Designing an antibody against the kringle domain of mouse prothrombin

The target is a kringle domain from mouse prothrombin, the precursor of the clotting enzyme thrombin. The site considered here is made of loops that mix basic, polar and hydrophobic side chains.

Target sequence: CAMDLGVNYLGTVNVTHTGIQCQLWRSRYPHKPEINSTTHPGADLKENFCRNPDSSTTGPWCYTTDPTVRREECSVPVC

The binder is an antibody Fv with these starting variable domains: VH: QVQLQQSGPRLVRPSQTLSLTCAISGDSVSSTSALWSWIRQSPSRGLEWLGRTYYAIKWDNDYAVSVKSRITVNPDTSRNQFTLQLNSVTPEDTALYYCARTSVQGQNFGMDYWGQGTLVTVSS VL: QSALTQPASVSGSPGQSITISCTGTSSDVDDDVFYSWYQQHPDKAPKVLLYDVSKRASGVSSRFSGSKSGNTASLTISGLQAEDQADYHCSSESVDDVVVFGGGTKLTVL

Backbone model:
Amino acid sequence: CAMDLGVNYLGTVNVTHTGIQCQLWRSRYPHKPEINSTTHPGADLKENFCRNPDSSTTGPWCYTTDPTVRREECSVPVC
Amino acid sequence: QVQLQQSGPRLVRPSQTLSLTCAISGDSVSSTSALWSWIRQSPSRGLEWLGRTYYAIKWDNDYAVSVKSRITVNPDTSRNQFTLQLNSVTPEDTALYYCARTSVQGQNFGMDYWGQGTLVTVSS
Amino acid sequence: QSALTQPASVSGSPGQSITISCTGTSSDVDDDVFYSWYQQHPDKAPKVLLYDVSKRASGVSSRFSGSKSGNTASLTISGLQAEDQADYHCSSESVDDVVVFGGGTKLTVL
Repeated sequence: CAMDLGVNYLGTVNVTHTGIQCQLWRSRYPHKPEINSTTHPGADLKENFCRNPDSSTTGPWCYTTDPTVRREECSVPVC
Repeated sequence: QVQLQQSGPRLVRPSQTLSLTCAISGDSVSSTSALWSWIRQSPSRGLEWLGRTYYAIKWDNDYAVSVKSRITVNPDTSRNQFTLQLNSVTPEDTALYYCARTSVQGQNFGMDYWGQGTLVTVSS
Repeated sequence: QSALTQPASVSGSPGQSITISCTGTSSDVDDDVFYSWYQQHPDKAPKVLLYDVSKRASGVSSRFSGSKSGNTASLTISGLQAEDQADYHCSSESVDDVVVFGGGTKLTVL
């Protein structure tokens, strides 16, 4: 579950709040990521799990598999 | 059924540009579910991925660092094909060149369809 | 660019199982890399066997399986058949290096 802005969320939610499947953090398609495990090694950017590596005020997010939506927030369990 | 048919010259002189074409049937080069790559194979280097083109919101490319300064991969939507241009070739560019499709469906990123191969010799 | 190391050759007898390794450098953290496996018969293009370590491509026999431990991916072929004699290539994809192939492994079925 997530606390605060969800910067420490380490769960396995992998869909956005609108139901779009998350892009894998290690992928360059469809969106070339500016944030990855090299730039944010402590952010646990595994698989396509929603994370908050940049401390977004809207909480955990992911790049999406929809070419027209670069990134989007996720609905993660809160504590 | 997706098929990739390659064409282009088999002999290129050093310092010239190598140009190859990959024609696609059974899919569209502008598909948002596919990436379109060039790969080459030689006895000394094995398989070597060179670069790709793909369409998302716009056309984009990724290139291998080793050839980034010399390579261009372009789509041609009117002919449903994509091309390789490799500038300033040397004999070390002699190889069997393949084009390939990568399916992005399910985020499984494997090259599932390959062209027949074109052996290109770079020699004076 | 990261290198992938494969043994140059492996051999096995019909009916046996063999494993081919593919080891990346320490800069290729195992959670950040897609590993794929390809089979190539002489004078033919490679054919994808496995995606993302262990996911079999459509039409690929369950005799082919994959696993990963640390920075080493492994392809296991069970119940070896004469038709399995071919070259086997691993590849990886990462954000930094895009696509890299290993040097290839020649499998001989004795």

Binder residues carry the prefix H: for the heavy chain or L: for the light chain, and target residues have no prefix. Numbering is sequential along each chain and follows no antibody scheme. Nothing here has been measured: the structures and all effects on binding are computed. Each variant is made from the current lead, the best design so far. The first lead is the starting design, which has no reliable pose on the target and so no contacts that can be assigned.

1. H:L35K/L:D32R/L:V33Y/L:V98W puts positive charges into CDR-H1 and CDR-L1 and replaces valines in CDR-L1 and CDR-L3 with large aromatics. Modelled in complex with the target, this variant is seemingly a weaker binder than the current lead. Its pose is also uncertain, and the loss cannot be traced to any one substitution.

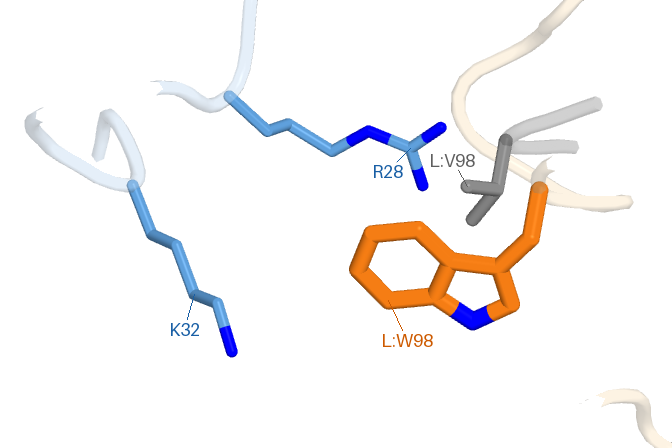
L:V98W is shown with target Arg28 and Lys32, with the old side chain gray, the new one orange and the target residues blue. Each close-up shows one of several predicted models, with close polar atoms joined by dashes; a bond that most other predictions lack is treated as absent in the text.

2. H:I57Y/H:D60T/L:V95D/L:V98Q adds a ring and removes an acid in CDR-H2, while making two CDR-L3 valines polar. Versus the current lead, it is predicted to be the weaker binder. No dependable pose emerges. Losing hydrophobic surface from CDR-L3 may contribute, but the heavy-chain changes could matter too.

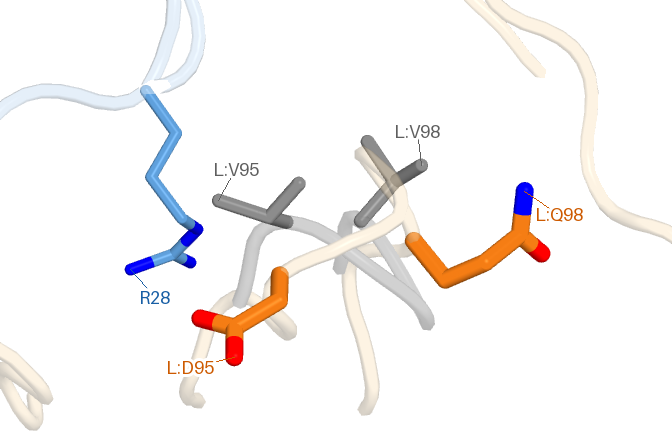
L:V95D and L:V98Q appear near target Arg28, with the old binder laid onto the new pose.

3. H:S33R exchanges a small CDR-H1 serine for a long, positively charged arginine. With it in place, the modelled binder appears to match the current lead, and the substitution is not kept. Neither residue has a known partner on the target.

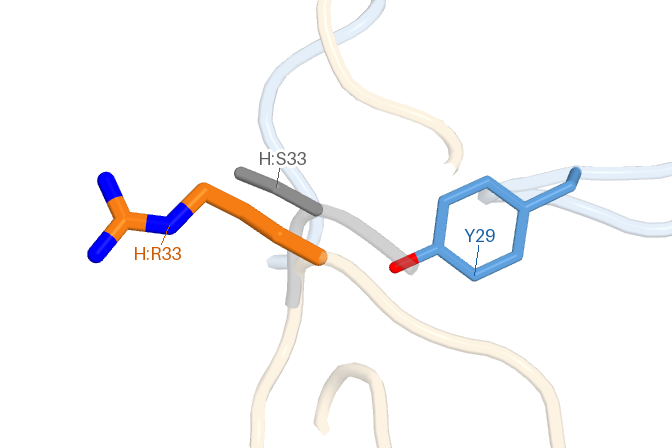
H:S33R is shown with target Tyr29.

4. H:A56I enlarges a methyl group in CDR-H2 into a branched hydrocarbon. It is predicted to yield a binder equivalent to the current lead, so alanine stays. The complex remains ill defined, and the extra bulk shows neither benefit nor cost.

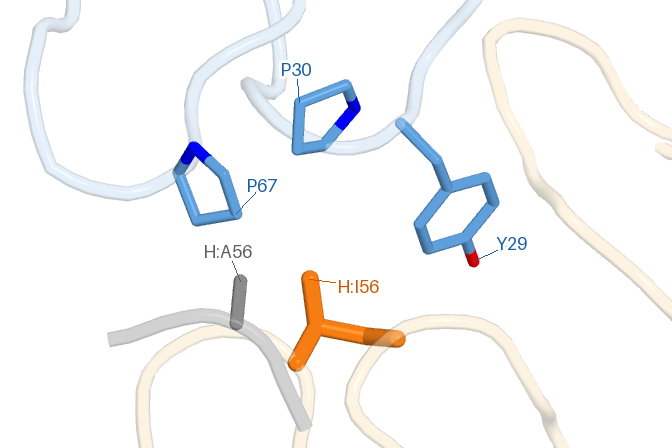
H:A56I is drawn with target Tyr29, Pro30 and Pro67.

5. H:D60Y trades a negative charge in CDR-H2 for a neutral aromatic side chain. The variant's computed affinity is about maintained, and the lead keeps its aspartate. With no settled pose, this says little about what the position would need within a formed interface.

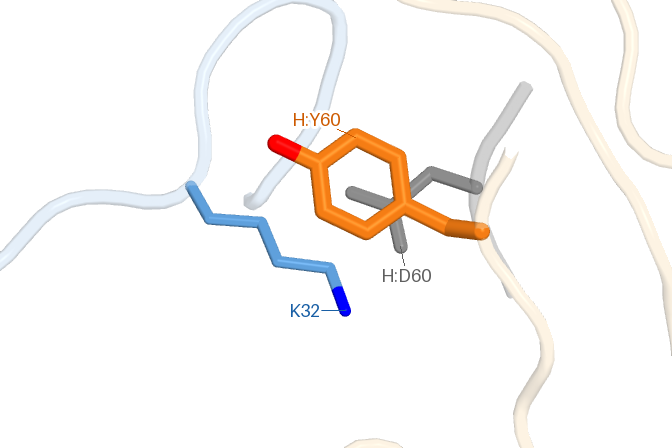
H:D60Y is shown with target Lys32.

6. H:V29I lengthens a hydrophobic CDR-H1 side chain by one carbon. Modelled with the target, the variant is seemingly no different as a binder and is set aside. Its placement is still unclear, though a neutral result is unsurprising for so conservative a change.

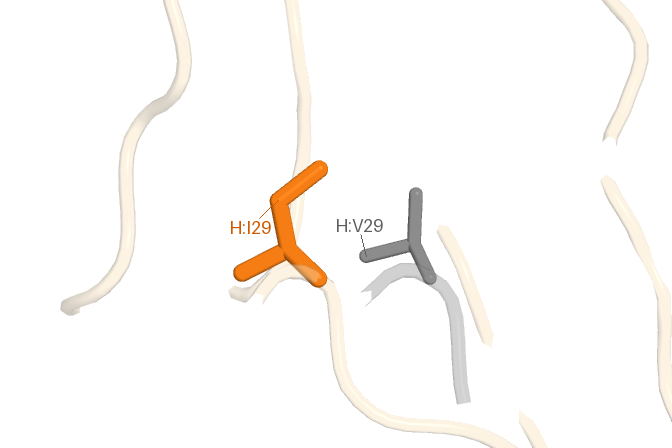
H:V29I is shown with no target residue close enough to draw.

7. L:V95D, now on its own, replaces a hydrophobic CDR-L3 residue with an acid of similar size. Versus the current lead, this variant is expected to be the weaker binder. There are no trustworthy contacts to inspect, but here the loss belongs to a single substitution. One inference is that the position disfavors a carboxylate, which is costly to strip of water.

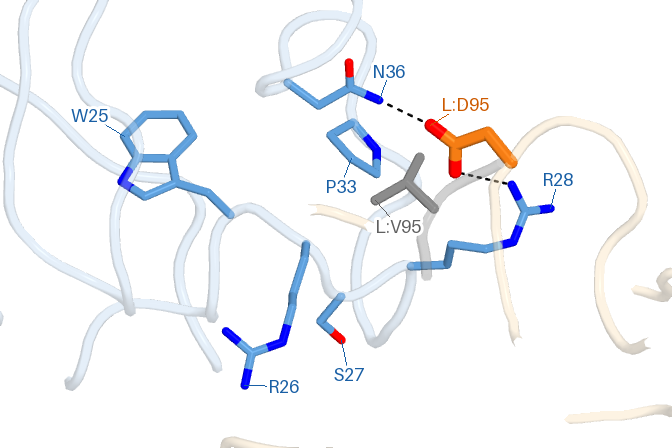
L:V95D is drawn with target Trp25, Arg26, Ser27, Arg28, Pro33 and Asn36.

8. H:V104L/H:Q107K/L:F34V lengthens an aliphatic residue and adds a positive charge in CDR-H3, and removes a ring from CDR-L1. With these in place, the binder is predicted to underperform the current lead. The pose is too uncertain to explain why.

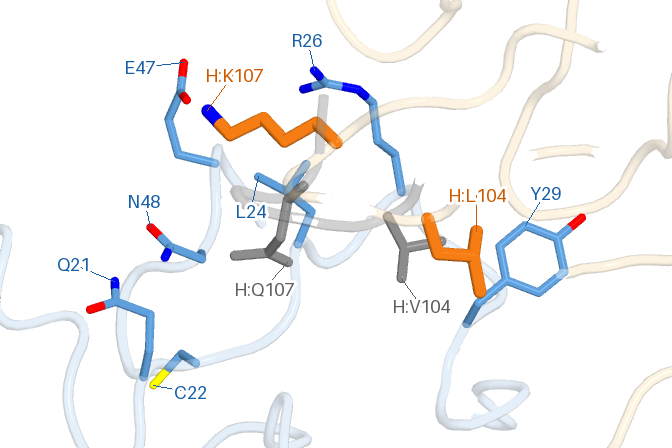
H:Q107K and H:V104L are shown with target residues including Cys22, Leu24, Arg26 and Tyr29.

9. H:I57V/H:Q105A/H:Q107E/L:F34Y trims side chains in CDR-H2 and CDR-H3, turns a CDR-H3 amide into an acid, and adds a hydroxyl to the CDR-L1 phenylalanine. The set probably yields a looser binder than the current lead, although the prediction leaves some doubt. No reliable contacts are available to account for it.

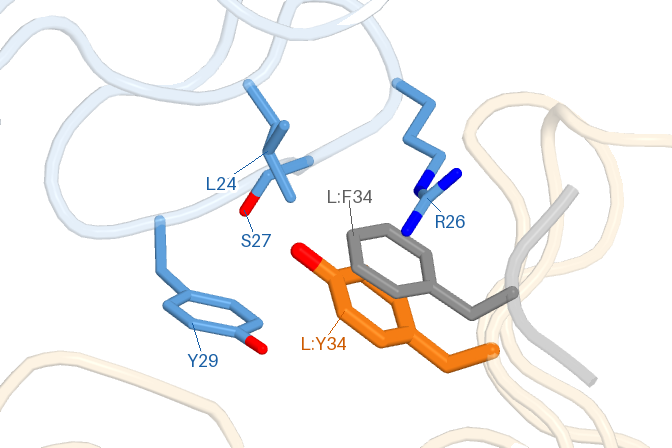
L:F34Y is drawn with target Leu24, Arg26, Ser27 and Tyr29.

10. H:Q107A/H:F109Q/L:V95Y shortens the CDR-H3 glutamine, makes a nearby aromatic position polar, and places a bulky ring in CDR-L3. The variant's predicted affinity decreases, and its pose is unresolved. Lysine, glutamate and alanine have now each replaced H:Gln107 without a gain, but always alongside other changes, so a preference for glutamine is only a suggestion.

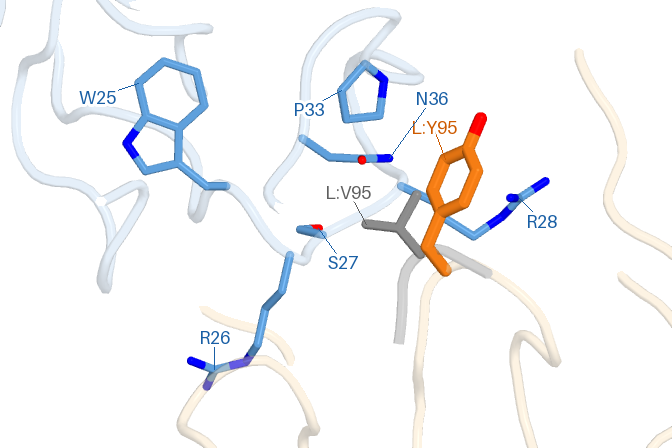
L:V95Y appears with target Trp25 through Arg28, Pro33 and Asn36.

11. H:A56P/H:F109I/L:V98I brings a backbone-constraining proline into CDR-H2 and isoleucines into CDR-H3 and CDR-L3. In the modelled complex it seems no different as a binder, and the current lead stands. Without a clear pose, small individual effects cannot be told apart from effects that cancel.

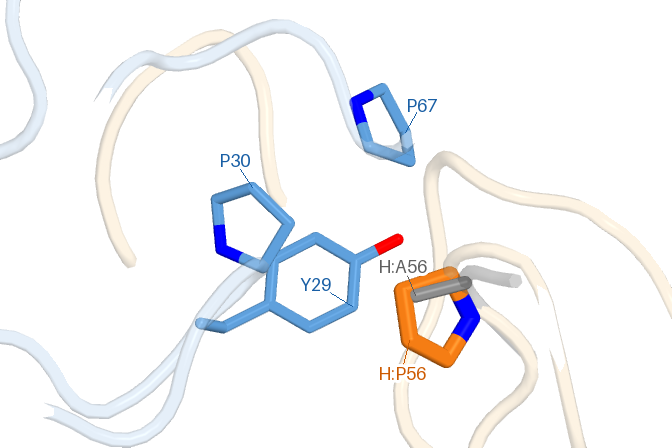
H:A56P is shown with target Tyr29, Pro30 and Pro67.

12. H:T32Y/H:I57Y/L:F34G adds tyrosines to CDR-H1 and CDR-H2 and replaces the CDR-L1 phenylalanine with flexible glycine. Versus the current lead, this variant is probably the weaker binder, though the prediction is not firm. It has no well-defined interface from which to draw a reason.

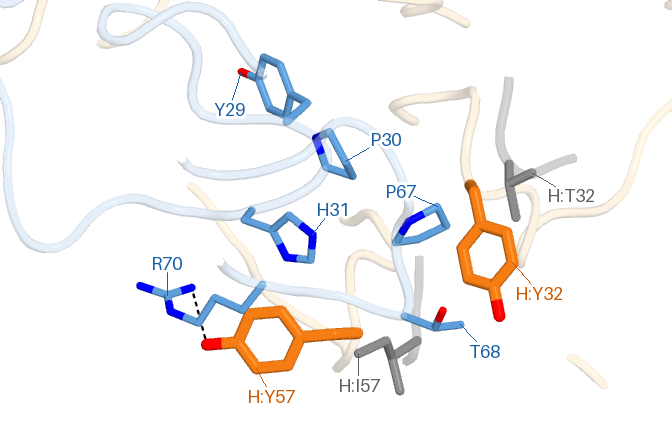
H:I57Y and H:T32Y are drawn with target residues including Tyr29, Pro30, Pro67 and Thr68.

13. H:I57K/L:V29D/L:V95I replaces hydrophobic residues in CDR-H2 and CDR-L1 with charged ones and extends the CDR-L3 valine by one carbon. With these in place, the binder is predicted to outbind the current lead by a wide margin, and it becomes the new lead. A credible pose now appears. L:Ile95 rests against Arg26, Ser27, Arg28 and Pro33, and its backbone hydrogen-bonds to Arg28. H:Lys57 only grazes Pro67 and Thr68, while L:Asp29 makes no lasting contact. Isoleucine plausibly suits the proline ring and the hydrocarbon stems of the arginines, where aspartate may be too polar and tyrosine too large. The three substitutions arrive together, however, so none can claim the gain alone.

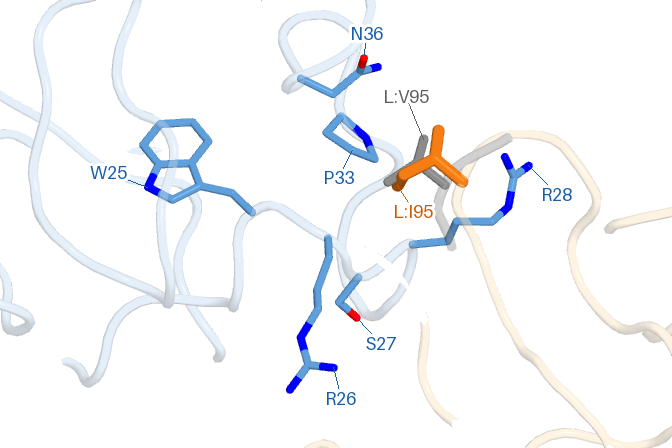
L:V95I is shown with target Trp25, Arg26, Ser27, Arg28, Pro33 and Asn36.

14. H:N108L puts leucine in place of a CDR-H3 asparagine that has no steady contact with the target. It yields a slightly tighter binder in the prediction and is carried forward. The leucine does not engage the target either, but H:Lys57 now lies against Pro67, and the framework residue H:Asp62 against Arg28. The benefit is probably indirect, perhaps a small shift in how the Fv sits.

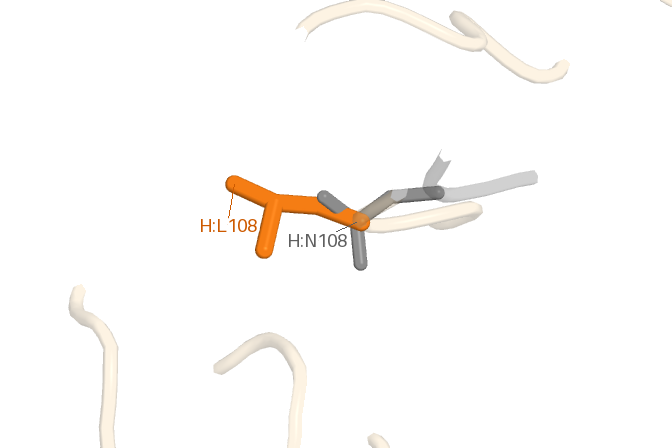
H:N108L is shown with no target residue near enough to include.

15. H:V29I returns, this time in a lead whose pose shows the CDR-H1 valine making no regular target contact. The variant's computed affinity is essentially maintained, so the substitution is dropped. Isoleucine also stays off the target. Elsewhere, L:Asp32 gains a salt bridge, a backbone hydrogen bond and packing with Arg26, while L:Asp52 loses its salt bridge to that arginine and H:Lys57 loses its packing against Pro67. These changes may simply offset each other.

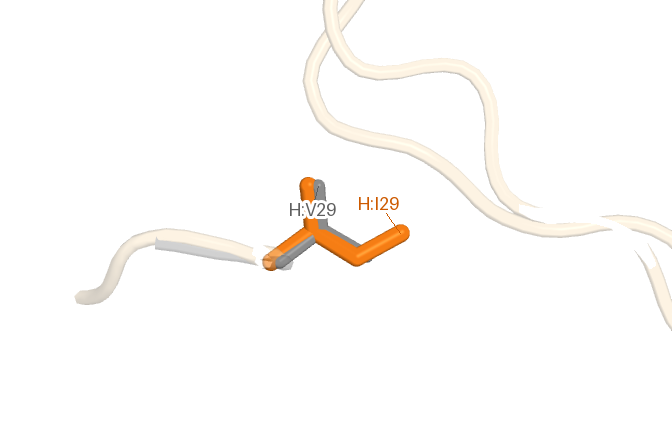
H:V29I appears without target residues, none being close enough to draw.

16. H:S33N/H:T102V/H:L108T/H:G110D changes one CDR-H1 and three CDR-H3 residues, including the recently added leucine. None of them consistently touches the target. Modelled in complex, the variant is seemingly a stronger binder, and it becomes the current lead. The new residues also lack steady contacts, so the differences lie elsewhere. L:Ile95 gives up its backbone hydrogen bond to Arg28, packs against that residue, and forms a backbone-to-backbone hydrogen bond with Arg26. The salt bridge from L:Asp52 to Arg26 is lost, but H:Arg52 no longer sits close to the like-charged Arg28. Relief of that repulsion is a plausible contributor, though no single substitution can be credited.

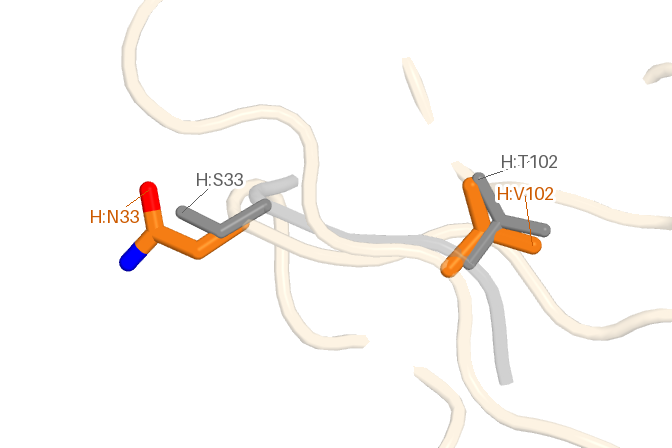
H:S33N and H:T102V are shown with no target residue in drawing range.

17. H:L35A/H:Y55F/H:A56P/H:K57A alters CDR-H1 and CDR-H2. In the lead, H:Leu35 lies against Tyr29, H:Tyr55 brushes the same residue, H:Ala56 meets Pro30 and Pro67, and H:Lys57 rests on Pro67 and Thr68. With the substitutions in place, the binder is predicted to fall far short of the current lead. H:Ala35 no longer reaches Tyr29, and H:Ala57 keeps only Pro67. H:Phe55 still brushes Tyr29, while H:Pro56 touches it along with both prolines. In CDR-H3, H:Gln107 loses its packing against Gln23 and its hydrogen bonds to the backbone of Cys22 and Leu24, bonding instead to Ser27 and the backbone of Tyr29. H:Arg52 again approaches Arg28. The likely cost is a combination of lost packing, a displaced glutamine and renewed repulsion.

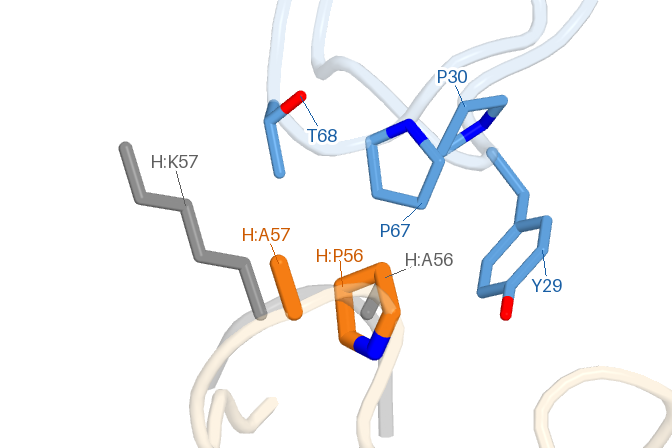
H:A56P and H:K57A are drawn with target Tyr29, Pro30, Pro67 and Thr68.

18. H:T32V/H:A56V/H:V104W/L:E93Q changes all three heavy-chain CDRs and CDR-L3. In the lead, the backbone of H:Thr32 hydrogen-bonds to Tyr29, H:Ala56 sits against Pro30 and Pro67, H:Val104 packs against Tyr29, and L:Glu93 lightly contacts Arg26. The set is predicted to yield a far looser binder, and a reliable pose is lost altogether. Tryptophan may crowd the space around Tyr29, but no variant tests it alone and there are no new contacts to check that idea against.

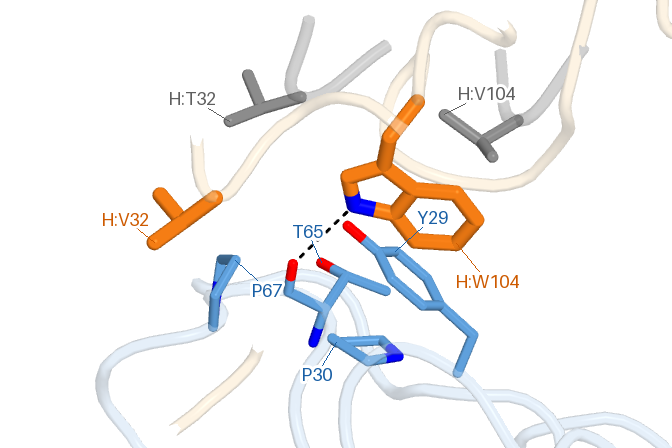
H:V104W and H:T32V are shown with target Tyr29, Pro30, Thr65 and Pro67.

The best design overall is variant 16, which differs from the start by H:S33N/H:I57K/H:T102V/H:N108T/H:G110D/L:V29D/L:V95I. It is predicted to bind far better than the starting design, and its interface is modelled with moderate confidence.

Final sequence: VH: QVQLQQSGPRLVRPSQTLSLTCAISGDSVSSTNALWSWIRQSPSRGLEWLGRTYYAKKWDNDYAVSVKSRITVNPDTSRNQFTLQLNSVTPEDTALYYCARVSVQGQTFDMDYWGQGTLVTVSS VL: QSALTQPASVSGSPGQSITISCTGTSSDDDDDVFYSWYQQHPDKAPKVLLYDVSKRASGVSSRFSGSKSGNTASLTISGLQAEDQADYHCSSESIDDVVVFGGGTKLTVL

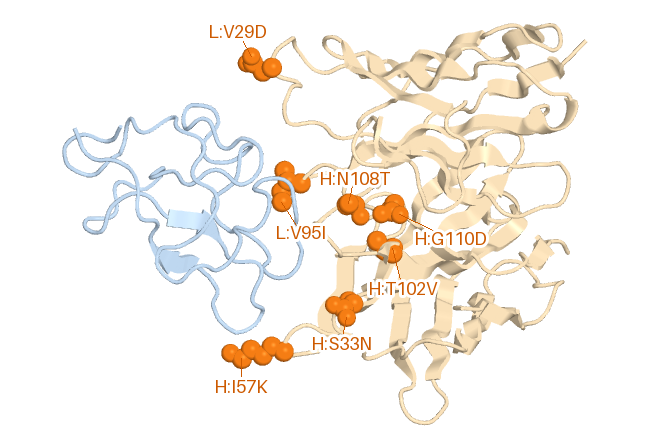
The whole final complex is shown with the target pale blue, the binder pale orange and the side chains that differ from the start as orange spheres.

For this target, the predictions favor a medium-sized, branched hydrophobic residue in CDR-L3. L:Ile95 packs against Arg26, Arg28, Pro33 and Asn36 and pairs its backbone with that of Arg26, while the ring of L:Phe34 also covers that arginine. They favor a hydrophobic enclosure for Tyr29, built from the aliphatic H:Leu35 and H:Val104 and the aromatic H:Tyr54 and H:Phe109. Beside it, the small H:Ala56 and the long H:Lys57 together cover Pro30, Pro67 and Thr68.

In the favored design, acids meet the target's basic residues: H:Asp60 forms a salt bridge with Lys32, and H:Asp62 with both Arg28 and Lys32. The neutral amide of H:Gln107 hydrogen-bonds to the backbone of Cys22 and Leu24, L:Asp32 to the backbone of Glu47, and L:Asp96 to Thr38. Most of these roles rest on the modelled structure, and replacements of H:Ala56, H:Asp60 and H:Phe109 appear tolerated in the poorly placed starting design.

The predictions argue most directly against aspartate in the position held by L:Ile95. More tentatively, since the evidence comes from combined substitutions, they argue against shortening H:Leu35 and H:Lys57, crowding Tyr29, replacing or displacing H:Gln107, and bringing positive charge close to Arg28. They also favor attention to CDR residues outside the interface, where substitutions can raise predicted affinity without touching the target.